The starting design was a 65-residue minibinder of three helices and one strand, set against a bacterial type II secretion system protein E domain-containing protein from Gammaproteobacteria. All structures and outcomes described here were computed by a predictive model, and none was confirmed by experiment.

Target sequence: MLIGEVRSPASAQACLNVASSGRSLMGTLHSRDAVGVVSSLRHLELTDAEISANLGMVIAQRLVRRLCEQCRSQGAPASEDIEWLKAIGLPIPERVWLPTGCPHCNDLGYQGRIGVFEVWQLTPDDHARILRHADEAILRRALLERGEVLMLSDGLAKAEAGVTTLREVLRMGAILSH

Starting design: MDDLFKRLGKRLIKNMNEEGFDLADFLKEFLEENGFDKKEVDKLLKEESKSDEAIFVFFGRRKNR

The predicted pose of the binder on its target:
Amino acid sequence: MLIGEVRSPASAQACLNVASSGRSLMGTLHSRDAVGVVSSLRHLELTDAEISANLGMVIAQRLVRRLCEQCRSQGAPASEDIEWLKAIGLPIPERVWLPTGCPHCNDLGYQGRIGVFEVWQLTPDDHARILRHADEAILRRALLERGEVLMLSDGLAKAEAGVTTLREVLRMGAILSH
Amino acid sequence: MDDLFKRLGKRLIKNMNEEGFDLADFLKEFLEENGFDKKEVDKLLKEESKSDEAIFVFFGRRKNR
């Protein structure tokens, strides 16, 4: 069963009524990232017992600009990006992919967009954490420790491959942090 | 029950880094293959294609019989 955006306590409860009847359903929410869905559902007045019993999976996407393949170049990371990497405790690469600009991309250095993903498939341990009123930090650490796809990690891999840039990913990461 | 979401997750992770991957097209194909109504799928995905960010939530009772 498919539903639209879950915006109200009534619509959230309707989702639970369908799920508790043994049916699977899919909807959308506004949230910062996949783990933030738990906080969104709490704000919509679902109990942690209800969330734990019924939430099975979350897929989060953000679109970032795709680096122009015709004119992309490699060079040293910008000082602003170095400062951001230091602030979040990440290693500083010697070379990064950079936008340049050419007629193919209308001198923007980018053409089109790509998805950066976070995929959360809830485990029994995640359900137990939710029942114990875990906050987002605890849930996110559990995802990281077991190697689930996190949005920042996916974005950094795509920047290293030259599909997008470190700047695009760090800008996205700043939004997720705040 | 959770078998559907496990298959979705496995297929998504396998394909999401391929060139030209589009999440809406992927979800449309997967959901239609698994018996979801085309009109409902199209309606849901049309609204989400207008945003730089999308969060899809999947509910299902996880209790064993």

The binder's strand, residues 53 to 59, lay between two target strands, making backbone hydrogen bonds to target L25, G27 and L29 on one side and G56, M57, I59 and Q61 on the other. Its first two helices covered a nonpolar patch around target I59, F117 and V119, while the third helix and the loop before it met the target's N-terminal end. Each step mutated the best design so far, called the parent sequence.

The first step combined E48D, F58W and F59V. Helical E48 had hydrogen-bonded to target T28; in the strand, F58 had rested on target M26, M57 and I59, and F59 among target C15, L25, L41, N54 and L55. The variant was predicted to bind far worse and was dropped. D48 kept its bond, but both strand positions lost their backbone pairing and most of their packing, suggesting that the bulkier tryptophan, the shorter valine or both unseated the strand.

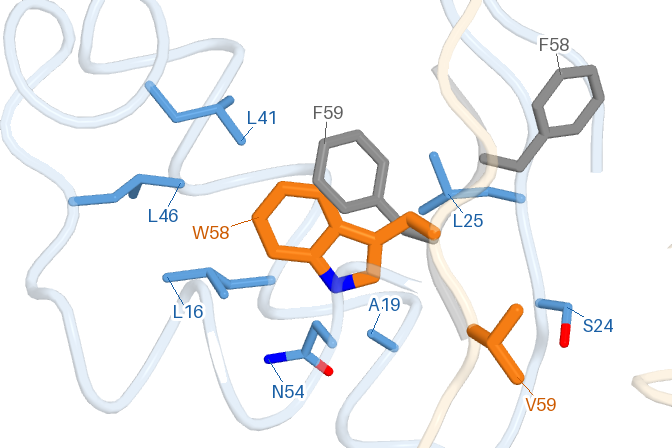
F58W and F59V near target S24, L25 and N54, with old side chains gray, new ones orange and target residues blue. These views use one predicted model apiece and draw its polar contacts as dashes; some don't hold up in repeat predictions, and the text doesn't count them.

Next came F36W and F59M, changing a loop residue that touched target M1 and L2 along with the same strand phenylalanine. The result was a predicted gain and became the parent sequence. W36 reached additionally to target S24, L25 and M26, while M59 made fewer contacts but preserved the backbone bond to target L25. The broader indole or the flexible methionine may have fitted better.

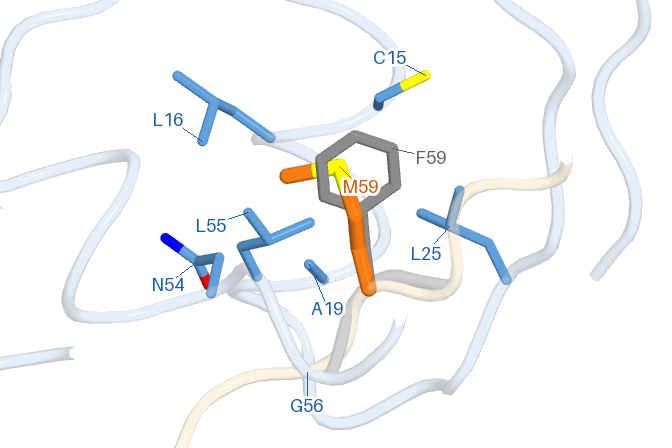
F59M beside target L25, N54 and L55.

Of the residues replaced by A24F, G60S and R65Q, only G60, just past the strand, had held the target steadily, through a backbone bond to its N54. This design was predicted to bind better, and all three mutations were carried forward. S60 kept that bond, F24 grazed target Q61 and Q65 stayed free, which explained little. Elsewhere, binder M1 met target Q121 and binder D2 bonded to target S24, possibly contributing.

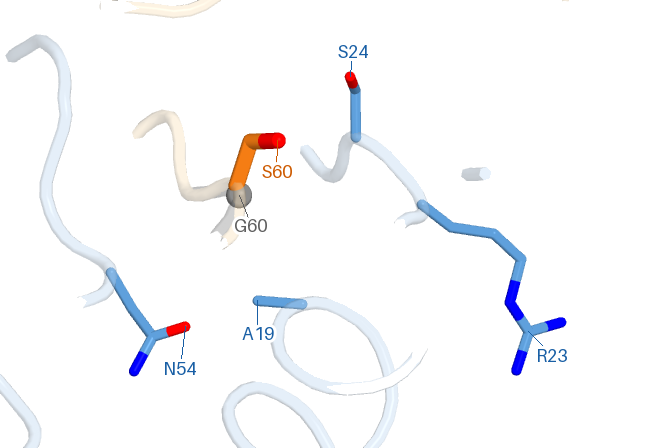
G60S among target A19, R23, S24 and N54.

S60Y then put an aromatic ring on the loop residue bonded to target N54. A predicted loss followed, so serine stayed. Tyrosine retained the bond and leaned on target S24 and G56, but the recently gained contacts of binder M1 and D2 disappeared. The ring may have crowded out the binder's own N-terminus.

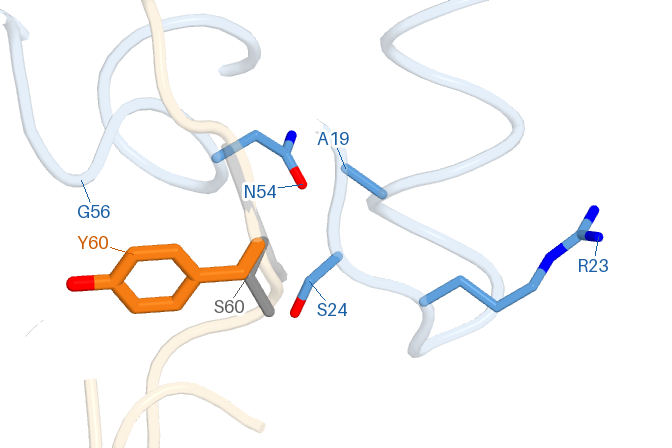
S60Y with target S24, N54 and G56.

A54P, F58Y and R62Y were tried together. Binder A54 had paired with target Q61, F58 had occupied its nonpolar site, and binder R62 had bonded to target S52 and A53 while lying against H127. The variant was expected to be a much weaker binder and was discarded. Y58 left target M26 and I59 to hydrogen-bond with S24, and Y62 lost the bonds to target S52. Binder D52 also lost its backbone bond to target L63, perhaps because the nearby proline distorted the strand. Any of these could have been costly.

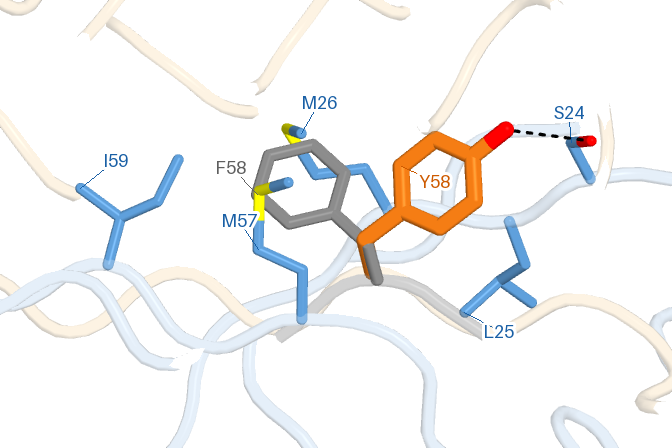
F58Y amid target S24, M26, M57 and I59.

In the first helix, L12F enlarged a side chain resting on target I59 and V119. Predicted binding was about the same, and leucine remained. The ring extended to target F117, but binder F5 lost touch with target M57, so the extra bulk may merely have redistributed the packing.

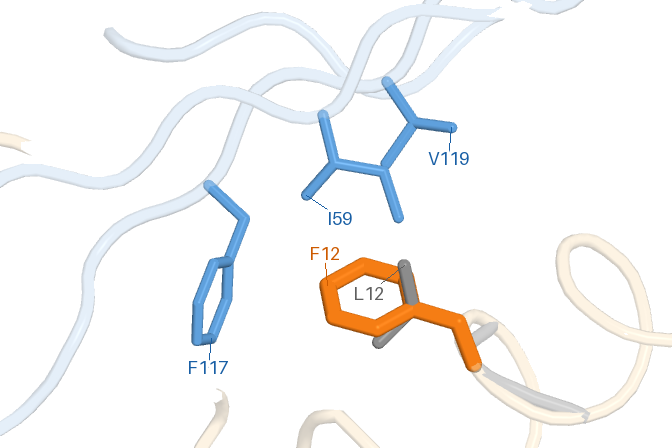
L12F facing target I59, F117 and V119.

Another step joined L8A, E53D and R61P. L8 had touched target M57, E53 had formed a salt bridge with target R62, and R61 had contacted target S20 and bonded to the backbone of A19. The predicted loss was large, and the parent sequence stood. D53 preserved the salt bridge, but A8 scarcely reached target M57, and P61, having no amide hydrogen, lost the backbone bond. Either defect was a plausible cause.

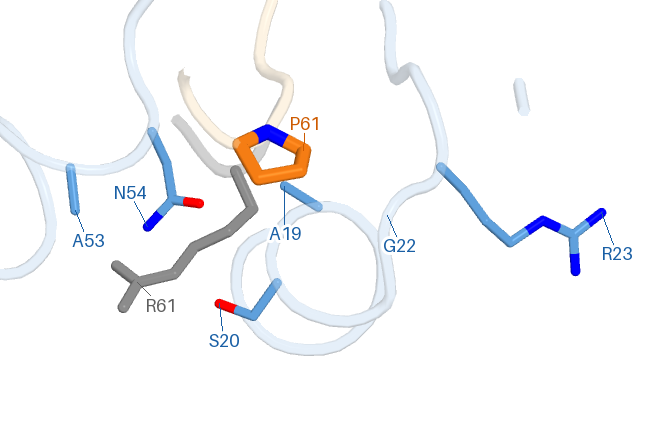
R61P next to target A19, S20 and G22.

N17A shortened a loop residue that hydrogen-bonded to target K158. It made little difference to predicted binding and was not adopted. The bond vanished, while binder M16 gained contact with target V119. Water competes for such polar partners, which may be why this bond seemed dispensable.

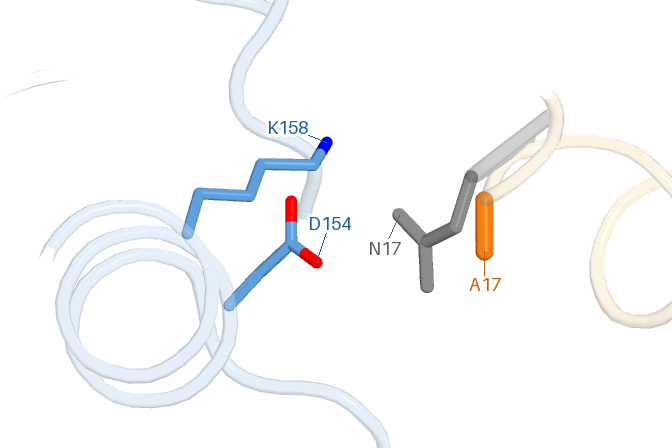
N17A opposite target D154 and K158.

A54N altered a strand residue that had held target Q61 through the backbone alone. The design was expected to be a stronger binder and became the parent sequence. Asparagine kept the pairing and added a side-chain hydrogen bond to the same glutamine. This was the likely source of the gain, since the paired strands already held the two residues close together.

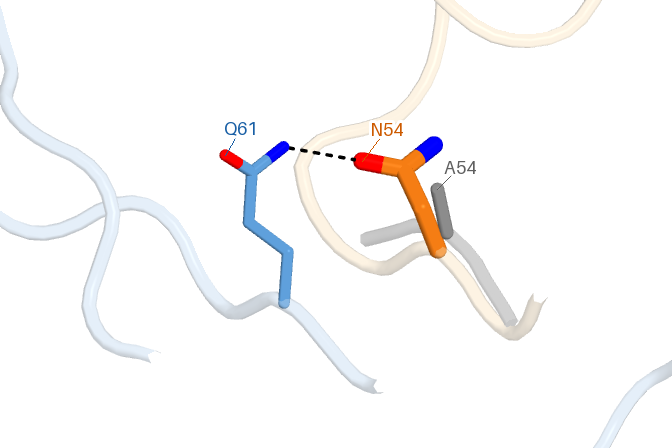
A54N alongside target Q61.

G9T gave a side chain to a first-helix position that had only brushed target M57 and Q121. Predicted binding hardly moved, and glycine was retained. Threonine settled against both and hydrogen-bonded to the glutamine, but binder M1 and M16 lost contact with target Q121 and V149, respectively, in what may have been an even exchange.

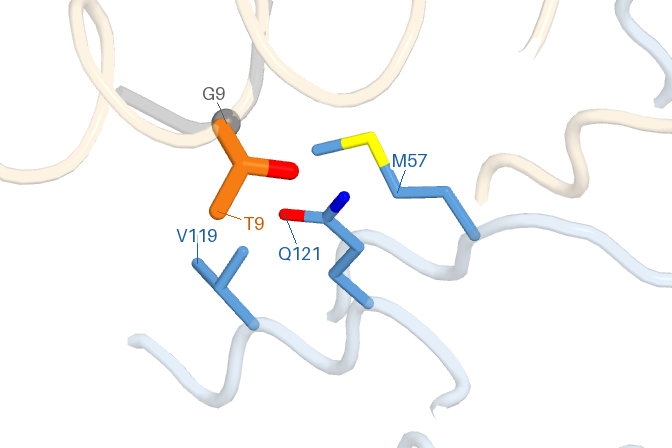
G9T near target M57, V119 and Q121.

D2S, E53F and R61K replaced, in turn, the hydrogen-bond partner of target S24, the salt-bridge partner of target R62 and an arginine lying on target S20 and A53. The variant was predicted to bind about as well as the parent sequence, which was kept. S2 lost the hydrogen bond, F53 traded the salt bridge for packing against target S31 and R62, and K61 maintained the backbone bond to target A19. Neither lost interaction appeared essential, although the ring may have compensated.

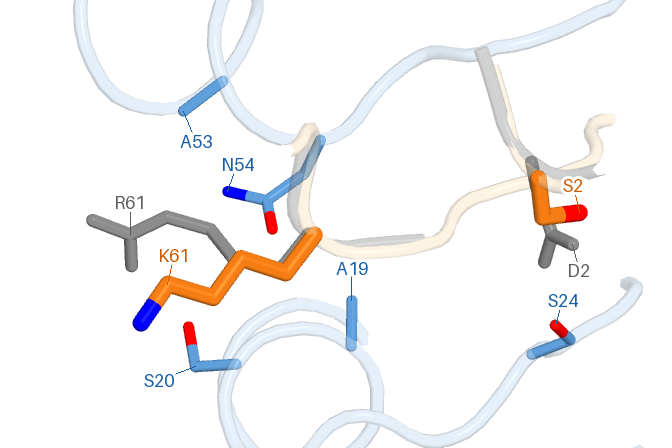
R61K and D2S with target A19, S20 and S24.

L23F and V41F enlarged two helical residues, the former touching target I59, Q61 and F117, the latter target I3. The pair was predicted to bind worse and was set aside. Both rings met the same partners as before, and the first helix even gained contacts, so the contacts did not explain the loss.

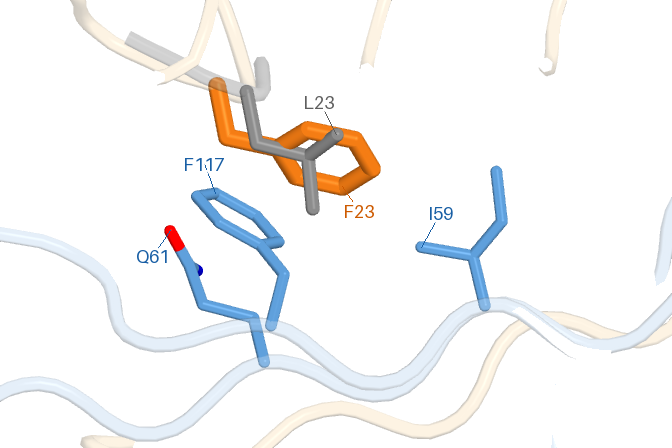
L23F against target I59, Q61 and F117.

E53A, N54R and R62L changed three binder side chains that made polar links to target R62, Q61 and S52, respectively. A large predicted loss left the parent sequence in place. All three links disappeared although the backbone bonds survived, and binder E48 also let go of target T28. Because the salt bridge had been removed earlier without evident cost, the changes at binder positions 54 and 62 were the likelier causes.

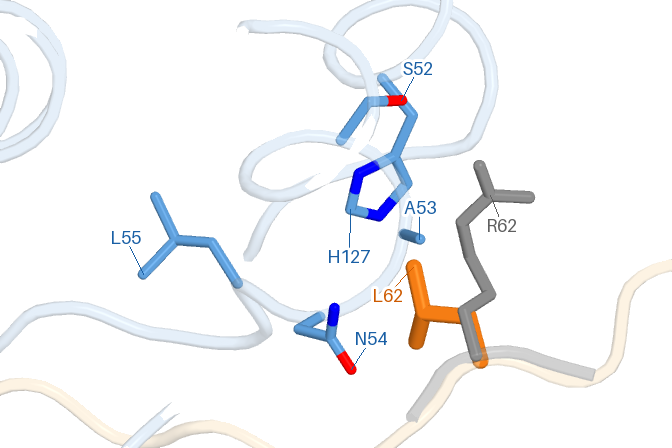
R62L beside target S52, A53 and H127.

W36F and M59F restored two original residues, accompanied by E40L. W36 had spanned target M1, I3 and S24 to M26, M59 had touched target L25, N54 and L55, and E40 had skimmed target I3. This design was expected to be a weaker binder and was not kept. F36 held only target M1 and I3, L40 had no steady partner, and F59 gained contacts while binder R61 lost its bond to target A19. This supported the tryptophan and methionine pair without separating their contributions.

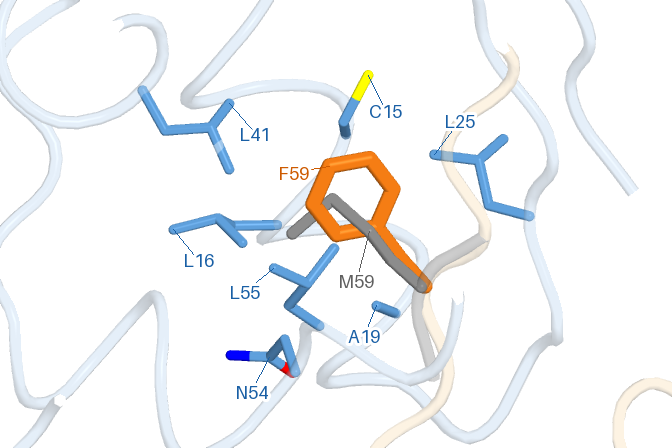
M59F among target C15, L16, L25 and L41.

R61K was then tested alone, at the loop position lying on target S20 and A53. The predicted effect was neutral, and arginine stayed. Lysine gave up target A53 but kept S20 and the bond to A19, suggesting that the backbone mattered more here than the choice of basic side chain.

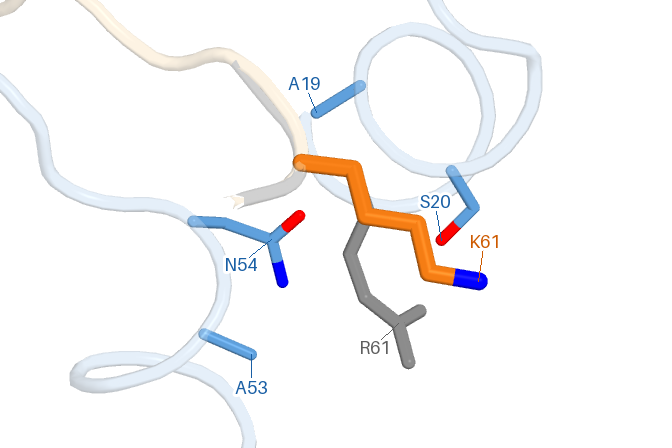
R61K near target A19, S20 and A53.

V57H introduced a polar ring mid-strand, where valine had touched target G27, L29 and V37. It brought neither a predicted gain nor a loss and was not carried forward. Histidine exchanged target V37 for T28 and remained paired with G27, which probably helped the site accommodate it.

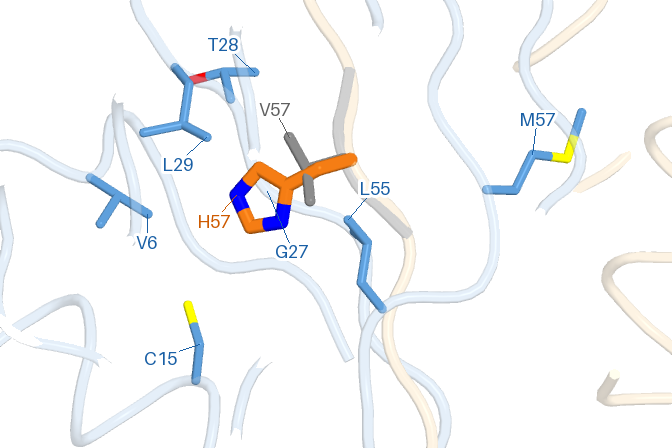
V57H by target G27, T28 and L29.

E53Q removed the charge from the strand residue salt-bridged to target R62. Predicted binding was essentially unchanged, and the parent sequence was retained. Glutamine still lay against the arginine and hydrogen-bonded to it, while binder D52 lost its salt bridge to target R113. Charge pairing at this end of the strand seemed to contribute little.

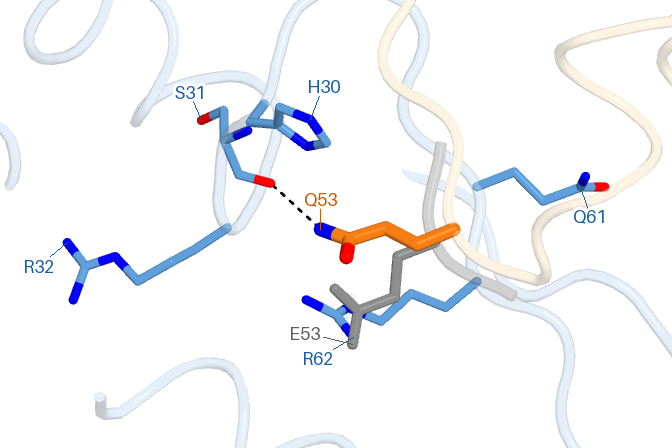
E53Q with target S31, Q61 and R62.

The best design carried A24F, F36W, A54N, F59M, G60S and R65Q. It had a confidently modelled interface and was predicted to bind far better than the starting design.

Final design: MDDLFKRLGKRLIKNMNEEGFDLFDFLKEFLEENGWDKKEVDKLLKEESKSDENIFVFMSRRKNQ

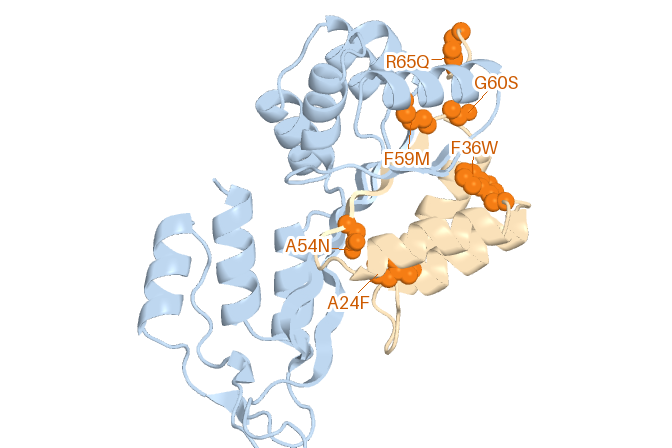
The final complex, with the target pale blue, the binder pale orange and side chains that differ from the start as orange spheres.

Against this target, the predictions favored a binder strand paired along both edges, with backbone bonds continuing through binder positions 60 to 62. The clearest single preference was asparagine at binder position 54, bonding to target Q61. Evidence from combined mutations pointed to phenylalanine at 58 and leucine at 8 for the nonpolar surface around target M57, tryptophan at 36 together with methionine at 59, and arginine at 62 to bond with target S52. Binder position 60 did better with serine than tyrosine, position 61 accepted arginine or lysine, and positions 9, 12, 17, 53 and 57 tolerated single substitutions.

The predictions disfavored combinations that put proline in or just beyond the strand, altered the ring at 58, removed the polar bonds at 54 and 62, or enlarged 23 and 41. Additional contacts alone were a poor guide, and every design predicted to bind better had left the backbone pairing intact.